Target, a bacterial DUF6916 domain-containing protein: MLEKVEKAMFEPHLGELFQLGSDDAALLQVKLVEVNSLGSKPQENELREPFSLVFKDEQEESLPQGIYALNHEKLGQLDIFLVPIGPAREDGFLYEAVFA

Starting binder, a nanobody: QVQLVESGGGLVQAGGSLRLSCAASGRTDSGYILGWFRQAPGKERESVAAIILIGGTTHYADSVKGRFTISRDNSKNTVYLQMNSLKPEDTAVYYCAALALSGGPGGITQAYWGQGTQVTVSS

Folding the sequences together gives this model.
């Protein structure tokens, strides 16, 4: 289990597949396509360096925004708030999860 | 611990407006996503609107875009949902939520929910 979720944990997994699930939805595979910094490194009274992850699926319809279980073989499972941010240029949709 | 108290629900005719309020207490950091979810009878709870506190960006379900506006008053630690052009399909219990993103092994380490406020839209 991860003790603390930070941007550097995801950078080695750019391009890798993750599984996305919900209470009653079938598992979907999404690809990690971006890991973005959203600000400066934290000061003592801030949490962690804020960052976001962008995932891509290959579905014809976007998932609604909400809370999803994200799974990866090496990183385990985390609950995330995922926001659809539009169609991908080829096929599928893009989604962003913000970690602040 | 975070406690959330919703208010502002009620009965309103289609085309009308309501403003929901959610007062938060006990929260000590800025790593939260604040938002509104709703659940109609026999349906799954769905996200309606959210403010991601870092950057202040707002996000909405497609079904409410252009009609609902989420906003925050930092001085009162309160989040609002302005609901305009209400439709019967907006009828649901509306829940305020705070999704804490810090401190734990996962992305969302705790989700805090209010008790809900009923919104009923009659035709």
């Amino acid at each position: 289990m991860l003790e603390k979720v930070e941007k550097a944990m995801f950078e080695p997994h750019l391009g890798e597949l993750f599984q996305l699930g919900s209470d009653d939805a079938a598992l979907l595979q999404v690809k990690l396509v971006e890991v973005n910094s959203l600000g400066s490194k934290p000061q003592e009274n801030e949490l962690r360096e804020p960052f976001s992850l962008v995932f891509k699926d290959e579905q014809e319809e976007s998932l609604p925004q909400g809370i999803y279980a994200l799974n990866h073989e090496k990183l385990g499972q985390l609950d995330i708030f995922l926001v659809p941010i539009g169609p991908a240029r080829e096929d599928g949709f893009l989604y962003e999860a913000v970690f602040a | 611990q975070v406690q959330l108290v919703e208010s502002g629900g009620g009965l309103v005719q289609a085309g009308g407006s309501l403003r929901l309020s959610c007062a938060a207490s006990g929260r000590t950091d800025s790593g939260y996503i604040l938002g509104w979810f709703r659940q109609a009878p026999g349906k799954e709870r769905e996200s309606v609107a959210a403010i991601i506190l870092i950057g202040g960006t707002t996000h909405y379900a497609d079904s409410v875009k252009g009609r609902f506006t989420i906003s925050r008053d930092n001085s009162k630690n309160t989040v609002y949902l302005q609901m305009n052009s209400l439709k019967p399909e907006d009828t649901a219990v509306y829940y305020c939520a705070a999704l804490a993103l810090s401190g734990g092994p996962g992305g969302i380490t705790q989700a805090y929910w209010g008790q809900g406020t009923q919104v009923t839209v009659s035709s």

The site is a hydrophobic patch on the target's strands, around Ile67, Ile80 and Phe81, bordered by polar residues and loops. The nanobody meets it with all three CDR loops and part of its framework. Numbering is sequential along each chain, and all swaps are in the binder. Every structure and binding effect here is computed, not measured.

## Variant 1

Problem: In CDR3, Ser102 grazes target Arg48, and Gly106 grazes target Val5 and Leu78. Are S102A and G106P bad news for predicted binding?

Solution: No, neither good nor bad, so the starting design remains the current lead. Ala102 brushes target Glu3 and Pro106 finds no lasting partner. The binder shifts and gains contacts elsewhere, perhaps offsetting the little it loses.

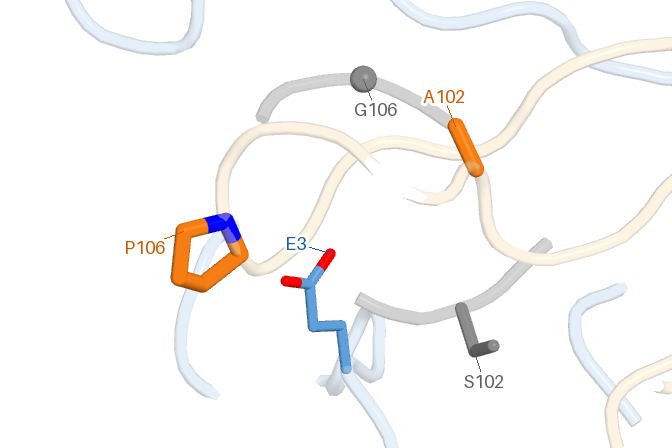
S102A and G106P near target Glu3, with old side chains gray, new ones orange and target residues blue. Only one of the repeated predictions is pictured each time, with dashes for its possible hydrogen bonds; the description keeps to bonds found in a majority of the models.

## Variant 2

Problem: CDR3's Leu99 and Ile108 both rest against target Ile67 and Phe81. Ile108 also meets target Ile80 and forms a backbone hydrogen bond with Asp79. Do L99F and I108L improve predicted recognition?

Solution: No, it worsens sharply, and no reliable binding arrangement emerges. Both swaps stay hydrophobic, so side-chain shape probably matters here, though either could be responsible.

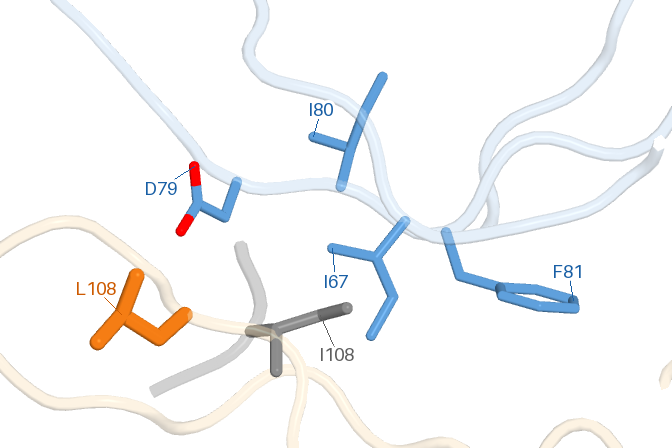
I108L with target Ile67, Asp79, Ile80 and Phe81.

## Variant 3

Problem: CDR2's Ile54 contacts target Ala100, while CDR3's Gly107 only skims the target, including Asp79 and Phe99. How does I54V with G107A stack up against the current lead?

Solution: Far ahead in predicted binding, and both swaps carry forward. Val54 adds target Pro50. Ala107 nestles against target Ile80 and Phe99 and bonds backbone to backbone with Asp79. Its methyl plausibly fills a small gap and steadies the loop, but neither swap is tested alone.

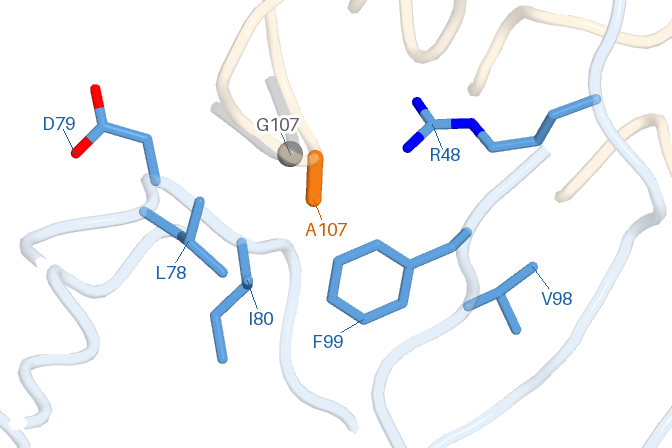
G107A with target Asp79, Ile80, Phe99 and their neighbors.

## Variant 4

Problem: CDR1's Ile33 leans on target Phe81, and Ser102 brushes the target's Glu46–Arg48 loop and Ala100. Are I33V and S102D expected to make the binder stick better?

Solution: No, predicted binding is worse. Val33 still reaches Phe81, but Asp102 has no stable partner and the binder's Val54 loses target Pro50. Aspartate may be unwelcome beside the target's acidic Glu46.

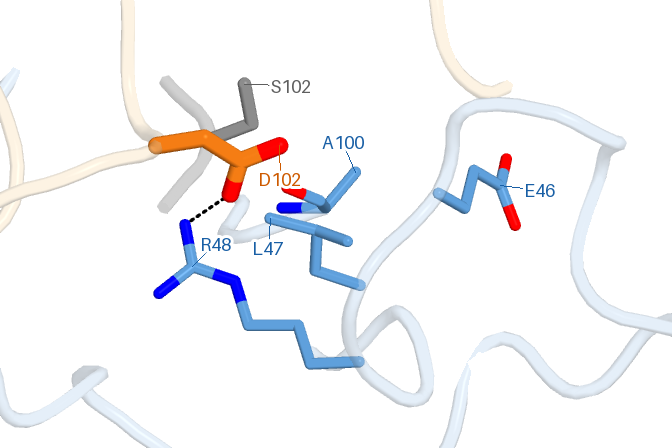
S102D with target Glu46, Leu47, Arg48 and Ala100.

## Variant 5

Problem: CDR3's Gly104 skims target Glu3 to Val5, while Ala107 holds target Asp79, Ile80 and Phe99. Are G104F and A107L bad news for predicted binding?

Solution: Yes, they are. Phe104 lies against target Leu2 to Lys4, and Leu107 also turns to Leu2. Both backbone bonds to target Asp79, from binder positions 107 and 108, disappear. Leucine is probably too large for alanine's niche.

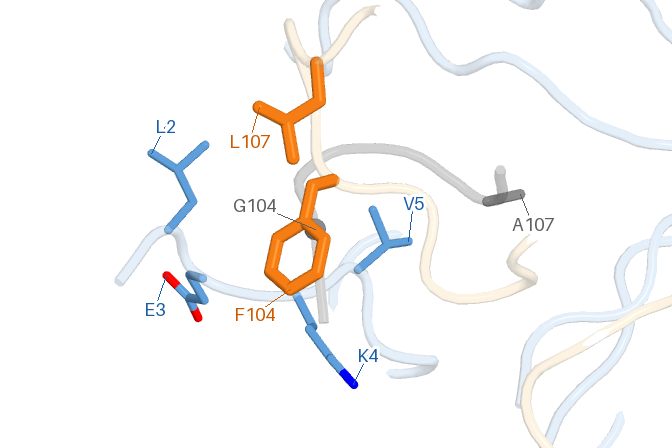
G104F and A107L with target Leu2, Glu3, Lys4 and Val5.

## Variant 6

Problem: CDR3's Leu101 contacts target Ala100 and makes a backbone hydrogen bond to Arg48, which Gly106 also grazes. Do L101D and G106E improve predicted recognition?

Solution: No, it worsens. The binder shifts, Asp101 meets target Lys4 instead, and Glu106 holds nothing consistently. Added negative charge may be a poor fit near the target's Asp79 and hydrophobic patch.

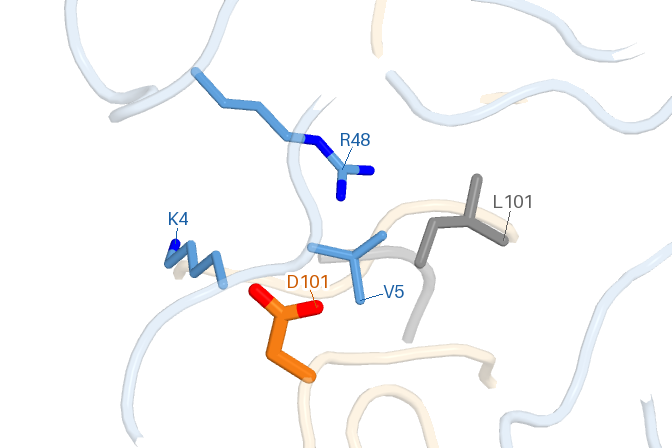
L101D with target Lys4, Val5 and Arg48.

## Variant 7

Problem: Ser102 lightly touches the target's Arg48 loop, while Ile108 spans target Ile67 and Asp79 to Phe81. How does S102N with I108V compare with the current lead?

Solution: Behind it in predicted binding. Asn102 only brushes target Arg48 and Ala100. Val108 keeps the backbone bond but loses target Ile67 and Phe81, suggesting that it is too short to bridge the patch.

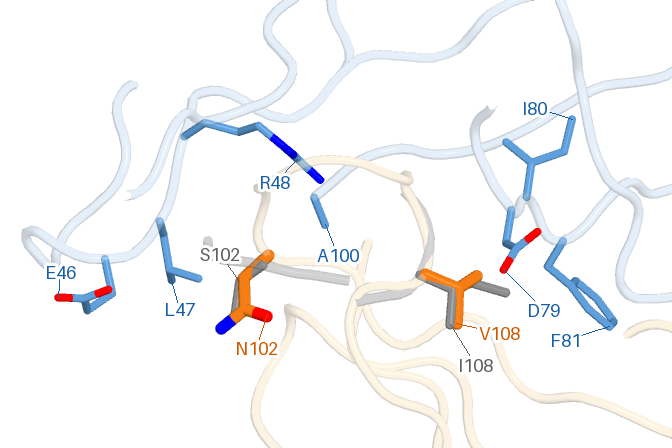
I108V and S102N with target Arg48, Asp79, Ile80, Phe81 and their neighbors.

## Variant 8

Problem: Ile33 rests on target Phe81, and Gly104 skims the target's N-terminus. Are I33Y and G104R expected to make the binder stick better?

Solution: No, predicted binding stays roughly where it was, and the current lead stands. Tyr33 reaches target Ile67 as well as Phe81, and Arg104 brushes target Gln77. The binder docks differently, so the extra contact is not a simple addition to the old interface.

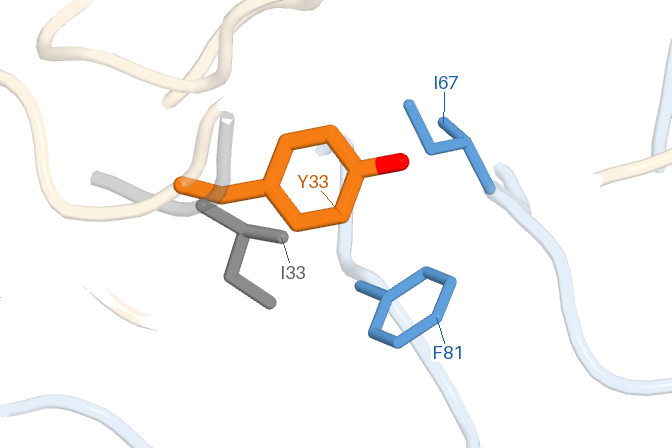
I33Y with target Ile67 and Phe81.

## Variant 9

Problem: CDR2's His59 contacts target Val83 and makes a backbone hydrogen bond to Gln65, while Gly104 is only loosely engaged. Are H59T and G104N bad news for predicted binding?

Solution: Yes, it suffers. Thr59 keeps both contacts and adds a hydrogen bond to Gln65, and Asn104 meets target Leu2. However, the binder shifts and its Leu101 loses target Ala100. The contacts do not clearly explain the decline.

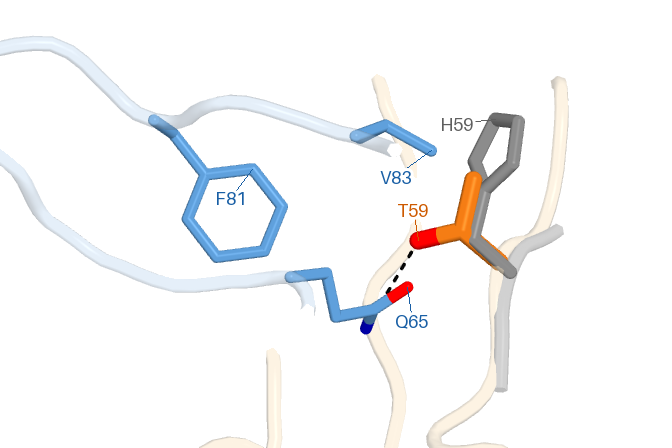
H59T with target Gln65, Phe81 and Val83.

## Variant 10

Problem: CDR1's Asp29 has no regular partner, and Ser102 merely brushes the target's Glu46–Arg48 loop. Do D29R and S102F improve predicted recognition?

Solution: Yes, it improves, and both swaps join the current lead. Arg29 forms a salt bridge with target Glu44, and Phe102 lies against target Glu46 and Leu47, although Val54 loses target Ala100. Complementary charge and a broad hydrophobic ring both plausibly suit this loop; their separate shares are unknown.

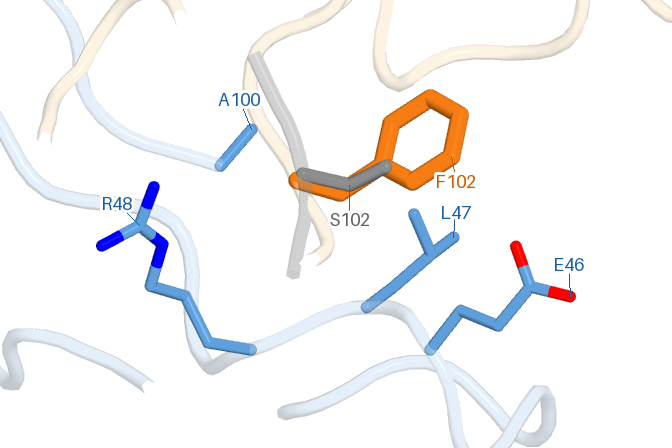
S102F with target Glu46, Leu47, Arg48 and Ala100.

## Variant 11

Problem: In CDR3, Gly103 grazes target Glu46 and Gln110 has no consistent contact. How does G103L with Q110R stack up against the current lead?

Solution: Far behind in predicted binding. Leu103 and Arg110 only skim target Glu3 and Asp79, respectively. The binder moves, losing some contacts with target Pro50, Gln65 and Phe81 while gaining others. The loop may need glycine's flexibility at 103.

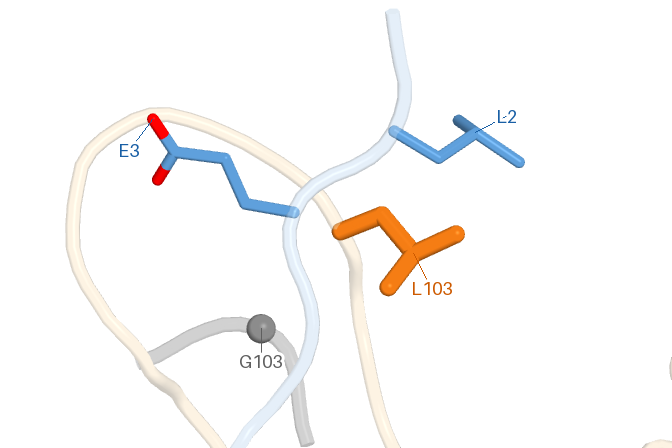
G103L with target Leu2 and Glu3.

## Variant 12

Problem: Neither CDR2's Leu53 nor CDR3's Ala111 keeps contact with the target. Are L53F and A111L expected to make the binder stick better?

Solution: No, predicted binding is much worse, with no dependable placement of the binder. Direct contacts cannot explain this; the added bulk might distort the binder's own loops.

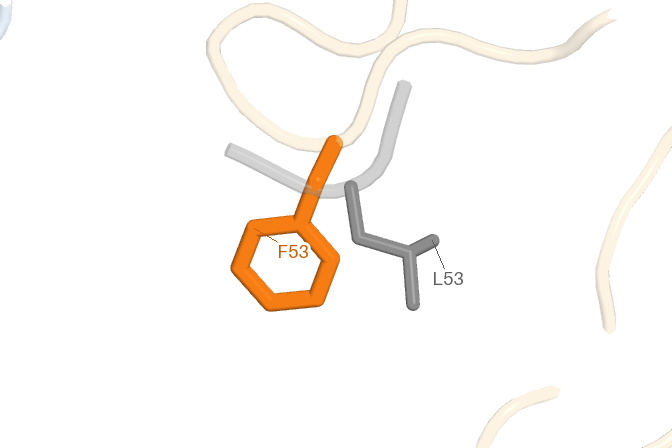
L53F, with no target residue close enough to be drawn.

## Variant 13

Problem: Val54 sits against target Pro50, and Leu101 engages target Arg48 and Ala100. Are V54T and L101Y bad news for predicted binding?

Solution: Yes, very bad news. In a shifted complex, Thr54 trades target Pro50 for Ala100. Tyr101 touches target Arg48 and Phe99 but loses the backbone bond. Polarity at 54 or bulk at 101 could unseat the loops.

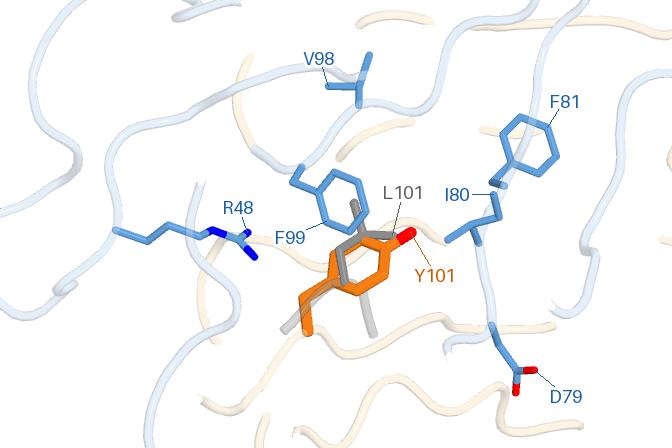
L101Y with target Arg48, Phe99 and their neighbors.

## Variant 14

Problem: CDR1's Ser30 brushes target Leu47, and Gly106 now makes a backbone hydrogen bond to target Arg48. Do S30I and G106Y improve predicted recognition?

Solution: No, it falls steeply, and the binder has no convincing position. Tyrosine may crowd the loop, although the earlier neutral result with proline suggests that 106 need not always be glycine.

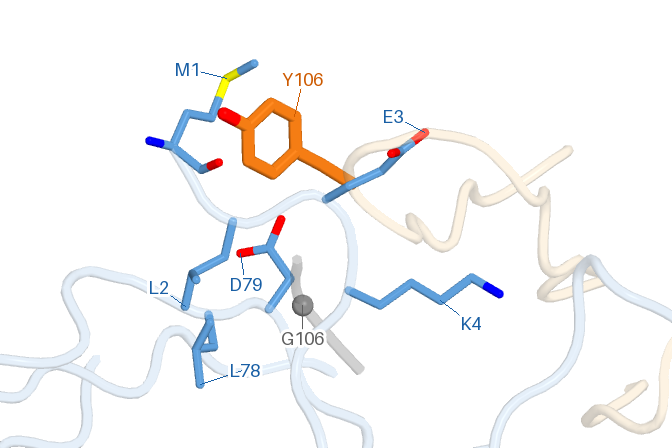
G106Y with target Met1 to Lys4, Leu78 and Asp79.

## Variant 15

Problem: Leu99 covers target Ile67 and Phe81, and Phe102 covers target Glu46 and Leu47. How does L99F with F102G compare with the current lead?

Solution: Far behind in predicted binding, with no trustworthy complex to inspect. Glycine removes the ring that met the target loop. Both variants containing L99F fare very poorly, hinting that a ring crowds the central patch, though that swap is never isolated.

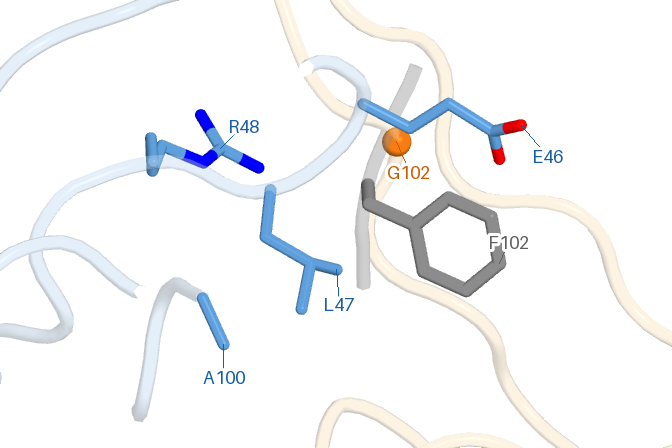
F102G with target Glu46, Leu47, Arg48 and Ala100.

## Variant 16

Problem: His59 engages target Gln65 and Val83, while Gly104 skims target Glu3 to Val5 and Arg48. Are H59N and G104D expected to make the binder stick better?

Solution: No, predicted binding is far worse, and the docking is too uncertain to read. Asparagine may cover Val83 poorly, or aspartate may be repelled by the target's nearby acidic residues.

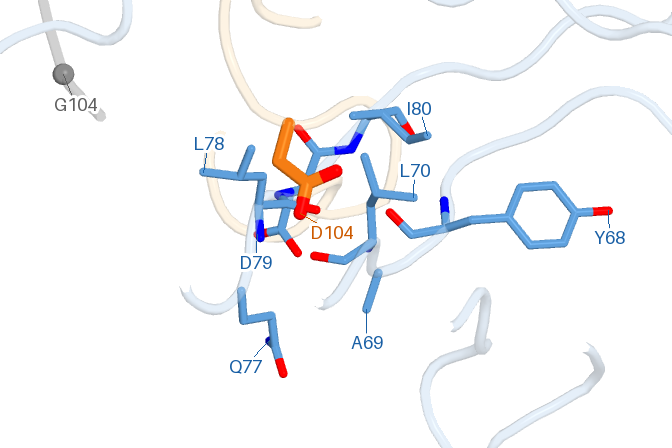
G104D with target Gln77, Leu78, Asp79 and their neighbors.

## What the target wants

The best design is variant 10, carrying D29R, I54V, S102F and G107A. Its modelled interface is confident, and its predicted binding is far better than the starting design's.

Final binder: QVQLVESGGGLVQAGGSLRLSCAASGRTRSGYILGWFRQAPGKERESVAAIILVGGTTHYADSVKGRFTISRDNSKNTVYLQMNSLKPEDTAVYYCAALALFGGPGAITQAYWGQGTQVTVSS

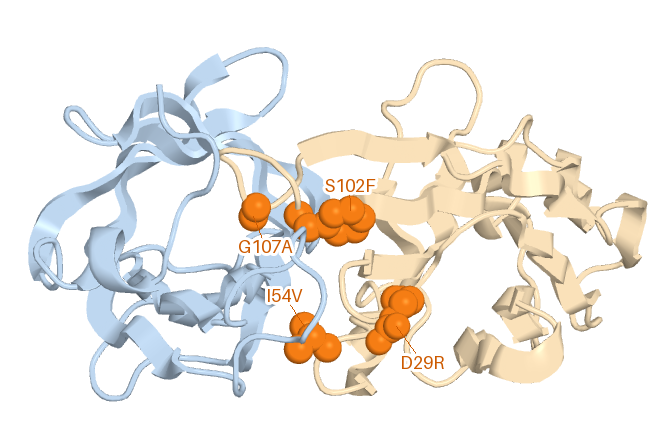
The final complex, with the target pale blue, the binder pale orange and side chains changed from the start as orange spheres.

The predictions favor a closely fitted hydrophobic center, with the binder's Ile33, Phe37, Leu99 and Ile108 covering target Ile67 and Phe81. They favor a small side chain at binder position 107, where alanine joins Ile108 in backbone bonds to target Asp79.

Around the rim, they favor the binder's Val54 against target Pro50, His59 against Gln65 and Val83, and Leu101 against Arg48 and Ala100. The target's Glu44–Leu47 stretch appears to suit a positive charge at binder position 29 and an aromatic ring at 102.

They weigh against acidic swaps in CDR3, reshaping Leu99 or Ile108, and extra bulk at binder positions 101, 103 and 107. Because every variant pairs two swaps, each preference for a single position remains an inference.